# Side-chain changes in a minibinder against a nuclear transport factor 2 family protein

The target is a nuclear transport factor 2 family protein from Reichenbachiella sp.

Target sequence: MKTTIYHLALLLVGVACTVEVSTESDSSQLNQTIDEFNKAFEMCDIQTLDRLTTEPYVHSNGNNPAITKKEWMAYLKKRKAQLDGGQLKVTKYALSEKKVTLHDQSAIVTGLIEMAGMLDSLSFSRKIRVSNFWIKENNQWKRAGFHDTRME

Starting minibinder, the first template: MDLNKIYNEEEIYEMMDEFMKENPELTPEELKKMYGDEESFKELEKKQGKEIAQLAKVFVFLKFDFKI

Modelled complex:
């Protein structure tokens, strides 16, 4: 009878070990948010991109000085007009070589973005190496920073 | 140039650089001024042909406007 009670206590400890699923759940939540962000970017869904970025969001490309969230949102509106007008088409947008490094309530995400499109009648492609900085605010992952460099 | 081909960014820059060597009045700065002005690109098309005008438009877009 005492031995049976002890085995039940061990099973409860075993269930407590599955509580580390919350760490995997954090990584899963971030990966889902990254997927949501990338779909919103491909579609130029400005409302979703606004929600998934921090208020002091910092965006930089290559050797250019960083821009504010307001400036980045203005760029997204211009891009949306080009897509809606049919002048620009996106035919590929893919993140590969993705690596996520968690640091408590923040993360660094690196990878390769391959994109292709058409402007009027000429097709083009671009590859960039990206580093993204994510922060968890009020149980929501938001992108806090972006930097890229061109491949080649 | 073949309008049915997908060119990477470096290929577009190289083709446009070769064209600008032979047409020194068409600097990147002058082409940047044309960006968003369809009449300017139509005039370039009349002078240099559709392929060059389209290359110039994509060059300006990629160099000065297109960011992630």
């Amino acid at each position: 009878m005492k031995t049976t009670i002890y085995h039940l206590a061990l099973l409860l400890v075993g269930v407590a070990c599955t509580v580390e699923v919350s760490t995997e759940s954090d990584s899963s939540q971030l990966n889902q948010t990254i997927d949501e962000f990338n779909k919103a970017f491909e579609m130029c869904d400005i409302q979703t991109l606004d929600r998934l970025t921090t208020e002091p969001y910092v965006h930089s490309n290559g050797n250019n000085p960083a821009i504010t969230k307001k400036e980045w949102m203005a760029y997204l509106k211009k891009r949306k007009a080009q897509l809606d007008g049919g002048q620009l088409k996106v035919t590929k947008y893919a993140l590969s070589e993705k690596k996520v490094t968690l640091h408590d309530q923040s993360a660094i995400v690196t990878g390769l973005i391959e994109m292709a499109g058409m402007l009027d009648s000429l097709s083009f492609s671009r590859k960039i190496r990206v580093s993204n900085f994510w922060i968890k605010e009020n149980n929501q992952w938001k992108r806090a920073g972006f930097h890229d460099t061109r491949m080649e | 140039m073949d309008l049915n081909k997908i060119y990477n960014e470096e290929e577009i820059y190289e083709m446009m650089d070769e064209f600008m060597k032979e047409n020194p009045e068409l600097t990147p700065e002058e082409l940047k001024k044309m960006y968003g002005d369809e009449e300017s690109f139509k005039e370039l098309e009349k002078k240099q042909g559709k392929e060059i005008a389209q290359l110039a438009k994509v060059f300006v877009f990629l160099k000065f406007d297109f960011k992630i």

All structures and effects described here are computed predictions for the binding interface, not measurements.

## Ile6 to Val

Q: The binder's loop residue Ile6 rests on the target's Ser123 and Phe124. What happens when it becomes Val?

A: The variant performs on a par with the template in silico and is not kept. Val6 touches the same residues, so the extra carbon of Ile seems dispensable.

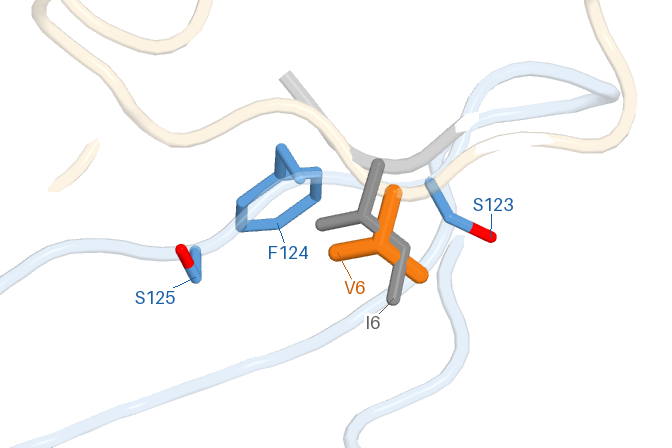
Ile6 to Val beside the target's Ser123, Phe124 and Ser125, with the old side chain gray, the new one orange and target residues blue. Only one of the repeated predictions is pictured each time, with dashes for its possible hydrogen bonds; the description keeps to bonds found in a majority of the models.

## Glu10 to Asp, Lys57 to Met and Phe66 to Tyr

Q: Glu10 grazes the target's Glu152, Lys57 meets its Leu119 and Asp120, and Phe66 lies against its Met115, Phe124 and Arg126. How do Asp, Met and Tyr fare in their places?

A: In silico it is a draw, and the template stays. Met57 gives up the salt bridge to the target's Asp120, Asp10 takes over from Glu9 in pairing with its Arg150, and Tyr66 reaches its Arg79. Gains and losses may cancel.

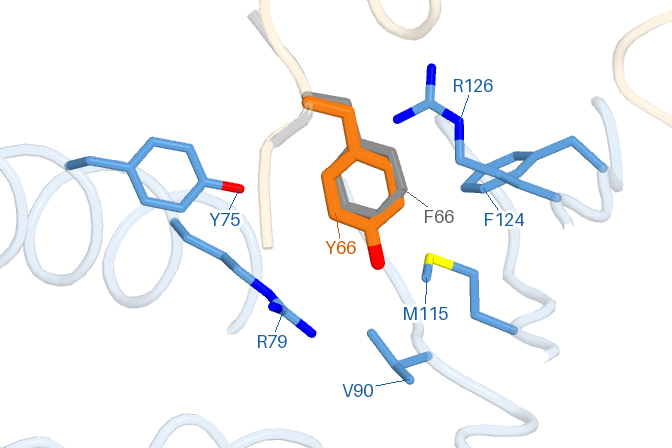
Phe66 to Tyr among the target's Tyr75, Arg79, Met115, Phe124 and Arg126.

## Glu9 to Arg

Q: Glu9, in the binder's first helix, forms salt bridges with the target's Arg126 and Arg150 and a backbone hydrogen bond with its Ser125. What does reversing the charge do?

A: The variant underperforms badly in silico, and no reliable bound arrangement emerges. A positive side chain facing two arginines probably turns attraction into repulsion.

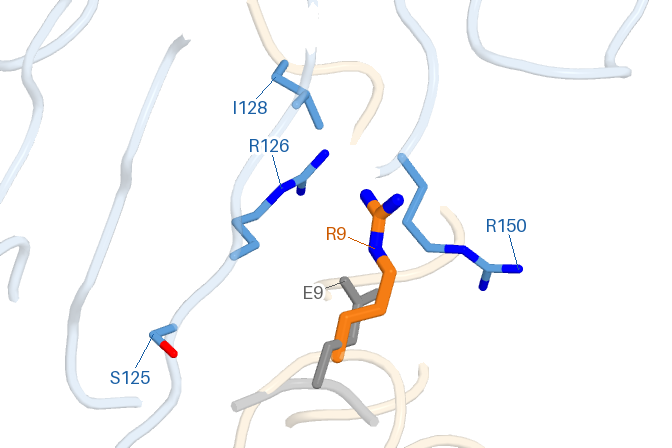
Glu9 to Arg with the target's Ser125, Arg126, Ile128 and Arg150.

## Lys5 to Arg, Asn8 to Thr and Tyr13 to Ala

Q: Lys5 and Asn8 only brush the target's strand from Leu122 to Ser125, while Tyr13 packs against its Arg150 and hydrogen-bonds to it. What follows from these three changes?

A: Together they outperform the template in silico, and all are carried forward. Arg5 and Thr8 remain peripheral, and Ala13 has no lasting contact. Elsewhere, the binder's Tyr35 shifts its hydrogen bond from the target's Gln82 to Lys78, and Leu62 settles against the target's Arg126. No single change can take the credit, but the Tyr13 contacts appear expendable.

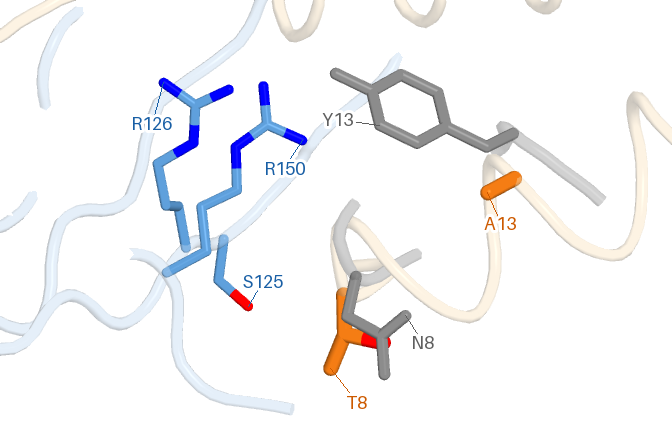
Tyr13 to Ala and Asn8 to Thr near the target's Ser125, Arg126 and Arg150.

## Lys57 to Tyr, Leu62 to His and Lys67 to Arg

Q: Lys57 pairs with the target's Asp120, Leu62 lies on its Phe124 and Arg126, and Lys67 lies on its Asn61 and Tyr75. How does the binder respond to Tyr, His and Arg here?

A: It underperforms by a wide margin in silico, with a placement too uncertain to read contacts from. Putting polar His against an aromatic ring where Leu used to sit is one possible cause, but any of the three could be responsible.

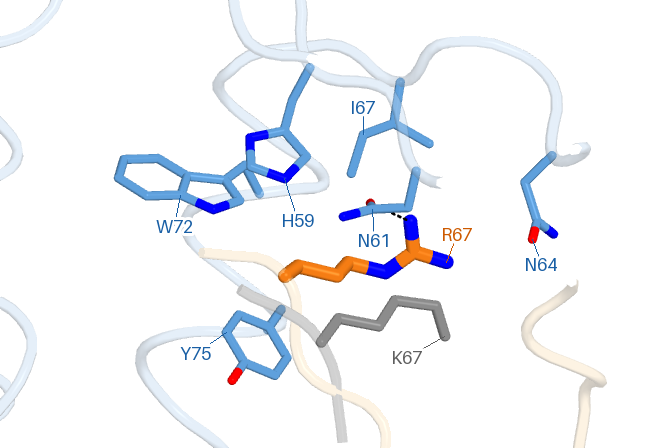
Lys67 to Arg near the target's His59, Asn61, Asn64, Trp72 and Tyr75.

## Leu62 to Val, Lys63 to Tyr and Ile68 to Ala

Q: Leu62 touches the target's Phe124 and Arg126, and Lys63 skims its Arg126 and Arg150. Terminal Ile68 sits among its Phe41, Tyr93, Met115, Ile128 and Phe146. What do Val, Tyr and Ala bring?

A: This variant heavily underperforms in silico. Val62 keeps the same partners and Tyr63 leans on the target's Arg150, but Ala68 packs only against its Phe41 and Phe146. An underfilled pocket is a plausible cause, though the changes cannot be separated.

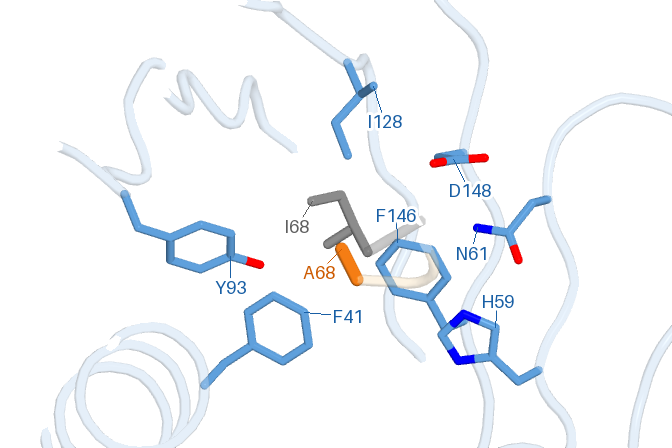
Ile68 to Ala among the target's Phe41, Tyr93, Ile128 and Phe146.

## Arg5 to Lys, Gln54 to Lys and Lys63 to Tyr

Q: All three make only glancing contact: Arg5 with the target's Ser123, Gln54 with its Ser121 and Leu122, and Lys63 with its Arg126 and Arg150. What comes of changing them together?

A: The result falls far short of the template, underperforming in silico. Tyr63 now hydrogen-bonds to the target's Asn64, while Phe66 loses the target's Met115 and Ile68 loses its Ile128, suggesting a displaced tail. Tyr63 is shared with the previous variant, which makes it a suspect without isolating it.

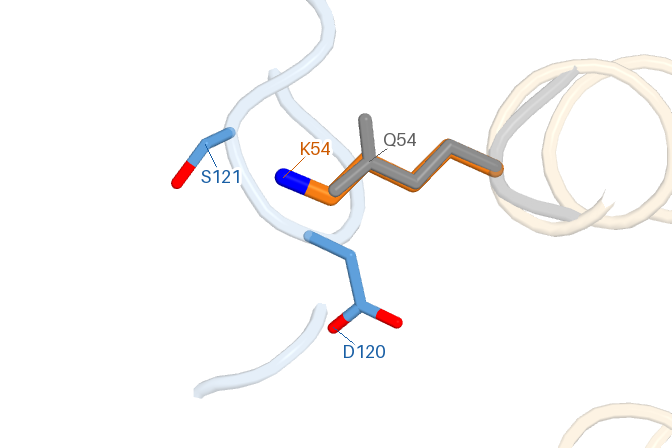
Gln54 to Lys near the target's Asp120 and Ser121, with the old binder laid onto the new pose.

## Phe66 to Met

Q: Phe66, in the binder's tail, contacts the target's Arg79, Met115, Phe124 and Arg126. How does a flexible hydrophobic side chain compare?

A: Met66 underperforms in silico. It leaves that site and merely grazes the target's His59 and Asn61, and Glu9 loses its salt bridge to the target's Arg150. A flat, rigid ring probably helps seat the tail.

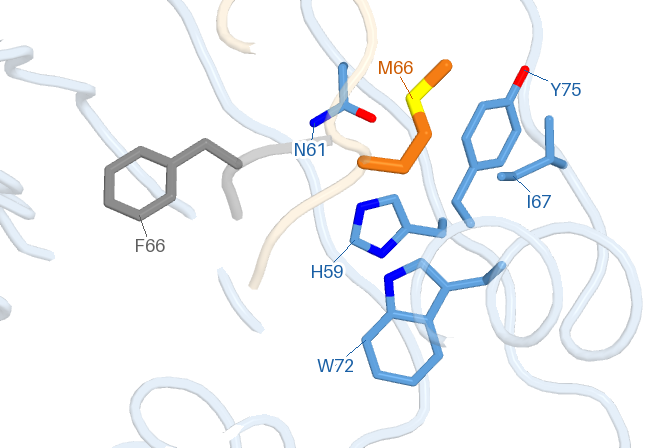
Phe66 to Met near the target's His59, Asn61 and Tyr75, with the old binder laid onto the new pose.

## Arg5 to Tyr

Q: Arg5 lies in the binder's opening loop and hardly meets the target's Ser123. What does an aromatic ring do there?

A: In silico, the variant underperforms. Tyr5 is just as peripheral, so the contacts offer no explanation.

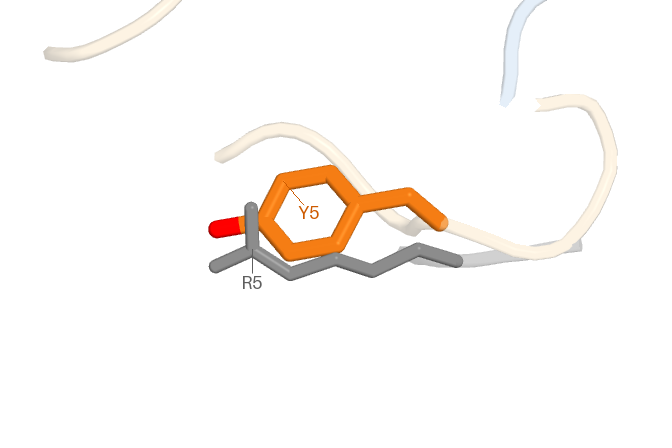
Arg5 to Tyr, with no target residue close enough to be drawn.

## Ile68 to Gln

Q: Ile68 fills the pocket lined by the target's Phe41, Tyr93, Met115, Ile128 and Phe146, and its backbone bonds to the target's His59 and Asn61. What if it becomes polar Gln?

A: Gln68 outperforms Ile in silico and joins the template. It retains the target's Phe41, Tyr93, Ile128 and His59 as partners but loses the others. The contacts do not explain the gain, although an amide might suit a pocket with the target's charged Arg79 and Asp148 nearby.

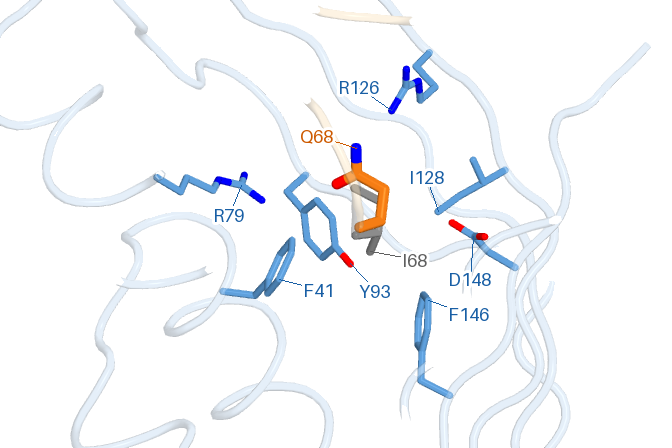
Ile68 to Gln among the target's Phe41, Arg79, Tyr93, Ile128 and Asp148.

## Asp65 to Glu

Q: Asp65, at the end of the binder's fourth helix, forms a salt bridge with the target's Lys78. What difference does one more methylene make?

A: The longer acid outperforms the shorter in silico, and this variant becomes the template. The salt bridge remains. Glu may reach the lysine with less strain, and it is generally more comfortable in a helix than Asp.

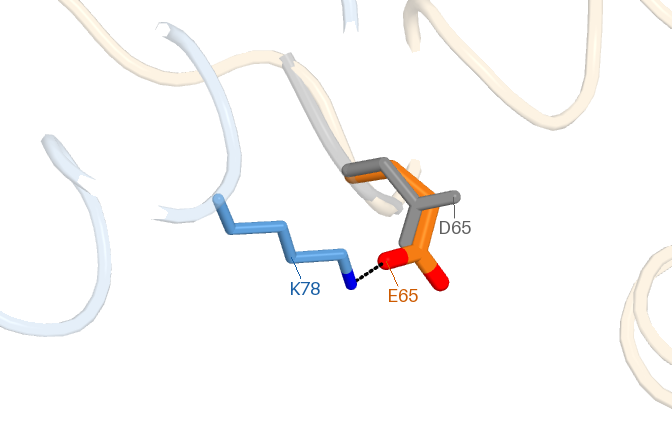
Asp65 to Glu opposite the target's Lys78.

## Glu9 to Asp

Q: Glu9 pairs with the target's Arg126 and Arg150. How does an acid one methylene shorter fare?

A: It underperforms sharply in silico. Asp9 keeps the backbone bond to the target's Ser125 and the bridge to its Arg126, but loses Arg150. The position seems to need reach as well as negative charge.

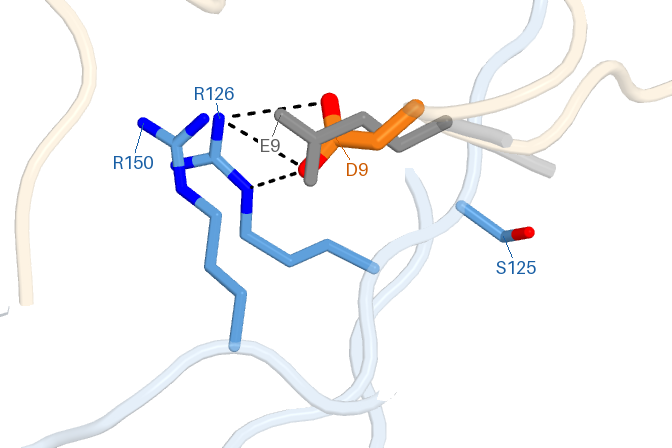
Glu9 to Asp beside the target's Ser125, Arg126 and Arg150.

## Glu9 to Arg in the current template

Q: Glu9 still bridges the target's two arginines, but the binder has changed elsewhere since Arg was tried here. What does Arg do in this setting?

A: Once again it underperforms severely in silico. Arg9 finds a salt bridge with the target's Glu152, but sits close to its like-charged Arg150, and Phe66 slips off the target's Arg79 and Met115. The new ion pair apparently cannot repay the loss of the original ones.

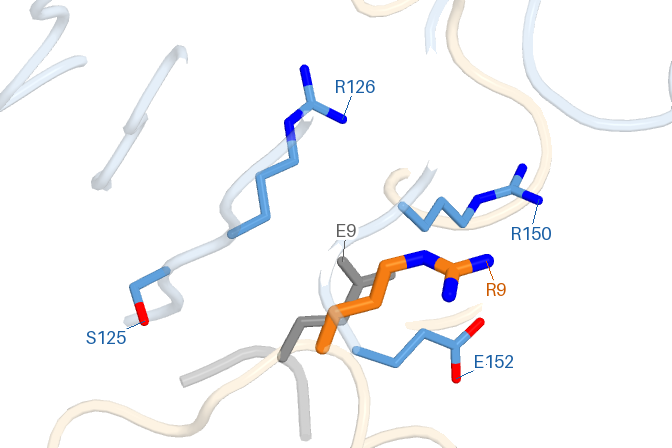
Glu9 to Arg with the target's Ser125, Arg126, Arg150 and Glu152.

## Lys67 to Glu

Q: Lys67 lies against the target's Asn61 and Tyr75, with a backbone hydrogen bond to the latter. What happens when it turns acidic?

A: The variant underperforms in silico, and the gap is large. Glu67 touches the target's Asn64 instead, and neighboring Phe66 loses the target's Arg79, Met115 and Phe124. Lys has no salt bridge here, so its value may lie in packing that positions the tail.

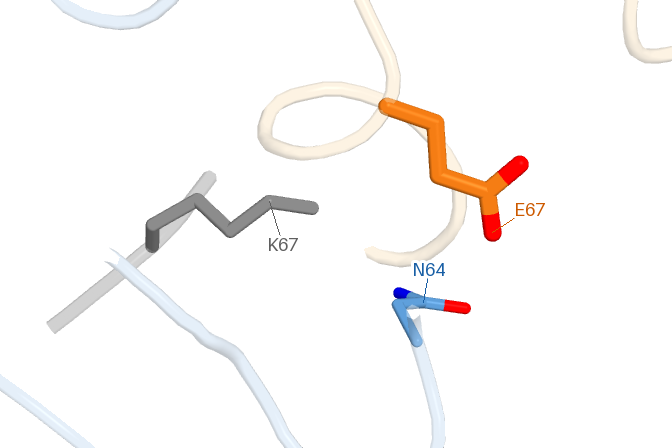
Lys67 to Glu near the target's Asn64, with the old binder laid onto the new pose.

## Ile12 to Met

Q: Ile12, in the first helix, only just reaches the target's Leu122 and Phe124. What does the longer Met do?

A: Met12 greatly underperforms in silico. It does pack against both residues, but Leu62 loses its backbone bond to the target's Arg150 and Phe66 loses the target's Arg79. Extra contact here may come at the cost of the fit elsewhere.

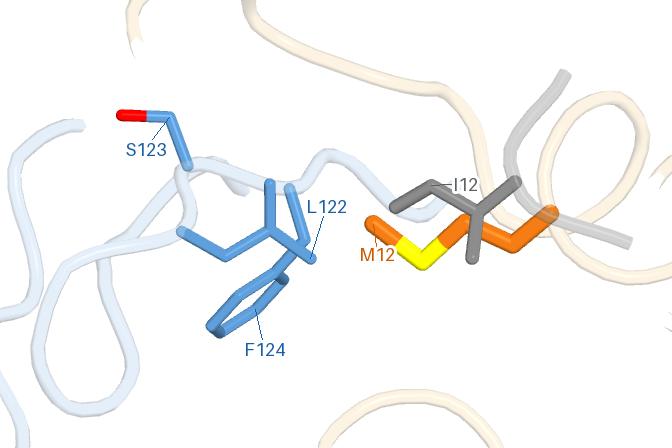
Ile12 to Met beside the target's Leu122, Ser123 and Phe124.

## Gln68 to Ile

Q: In the current template, Gln68 packs only against the target's Ile128. What happens if Ile returns, now with Glu65 present?

A: The reversal underperforms by a long way in silico. Ile68 also reaches the target's Phe41, Tyr93, Met115 and Phe146, so hydrophobic contact alone cannot account for the outcome. The preference for Gln holds with either acid at position 65.

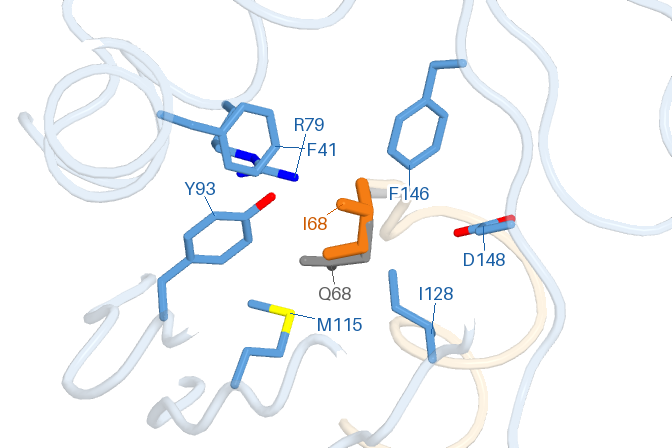
Gln68 to Ile among the target's Phe41, Tyr93, Met115, Ile128 and Phe146.

## Glu9 to Gln

Q: Gln has nearly the shape of Glu9 but no charge. How does it fare against the target's Arg126 and Arg150, which Glu9 bridges?

A: In silico, it underperforms drastically. Gln9 touches both arginines and keeps the backbone bond to the target's Ser125, but forms no salt bridge. Taken with Asp and Arg, this suggests that length and negative charge are needed together.

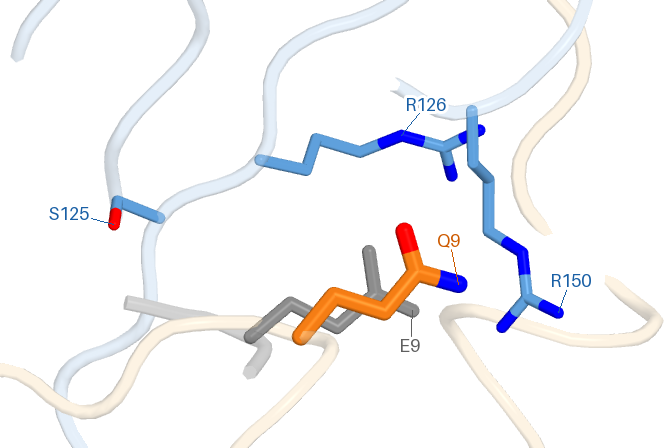
Glu9 to Gln beside the target's Ser125, Arg126 and Arg150.

## Phe66 to Trp

Q: Phe66 nestles among the target's Arg79, Met115 and Phe124. What is the effect of a larger ring system?

A: Trp66 underperforms the template in silico, although it keeps these partners and adds packing against the target's Arg126. The contacts give no clear reason. With Met also disfavored and Tyr tolerated alongside other changes, the site may best fit a single ring.

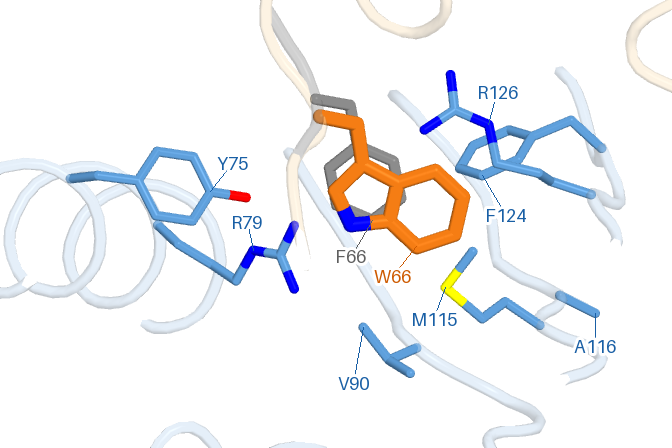
Phe66 to Trp among the target's Tyr75, Arg79, Met115, Phe124 and Arg126.

## Tyr7 to Val

Q: Tyr7 covers the target's Leu122 while its backbone pairs with the target's Ser123 and Ser125. How does small, strand-favoring Val compare?

A: The variant underperforms steeply in silico. The backbone bonds survive, but both Val7 and the binder's Met1 lose touch with the target's Leu122. Leu3 moves in against it, apparently without making up for the ring.

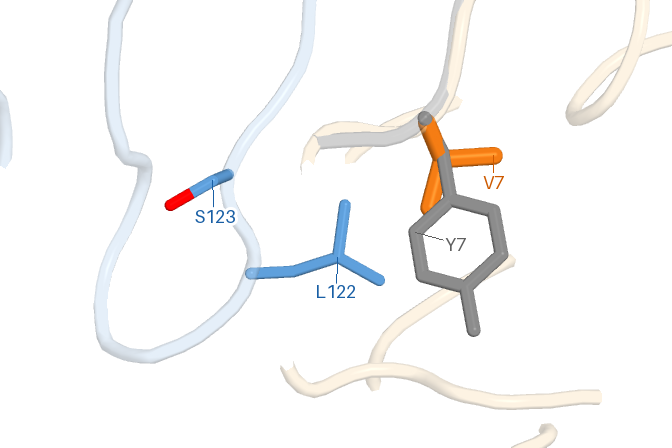
Tyr7 to Val beside the target's Leu122 and Ser123.

## The resulting design

The best design overall is the template established by Asp65 to Glu, which also carries Lys5 to Arg, Asn8 to Thr, Tyr13 to Ala and Ile68 to Gln. It far outperforms the starting minibinder in silico, and its interface is predicted with confidence.

Final sequence: MDLNRIYTEEEIAEMMDEFMKENPELTPEELKKMYGDEESFKELEKKQGKEIAQLAKVFVFLKFEFKQ

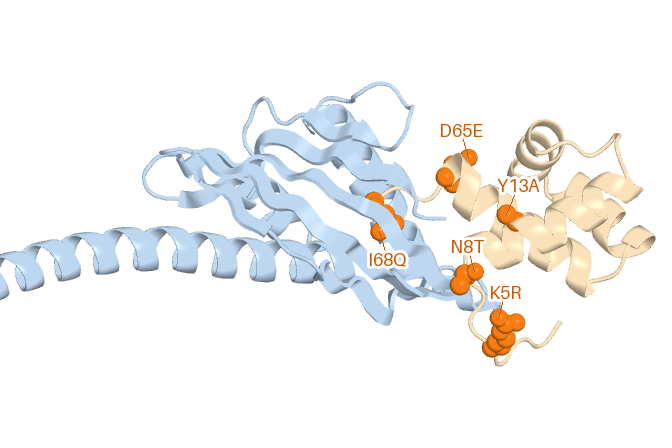
The whole final complex, with the target pale blue, the binder pale orange and side chains that differ from the start as orange spheres.

## What this target wants from a binder

The predictions favor a binder that pairs its backbone with the target's Ser123 and Ser125 through positions 7 and 9. Position 7 does better with Tyr than Val over the target's Leu122, while position 6 accepts Ile or Val. Position 9 calls for Glu, which spans the target's Arg126 and Arg150.

In the models, the binder's Val58, Phe61 and Leu62 cover the hydrophobic patch around the target's Leu119 and Phe124, though none is tested alone. Beyond them, the predictions favor Glu65 facing the target's Lys78, a single aromatic ring at 66, Lys67 against the target's Tyr75, and Gln over Ile at 68.

They disfavor a shorter, neutral or positive residue at 9, Tyr at 5, Met at 12, Met or Trp at 66, and Glu at 67. Added hydrophobic contact is an unreliable guide here: at positions 12, 66 and 68, it accompanies a poorer predicted interface.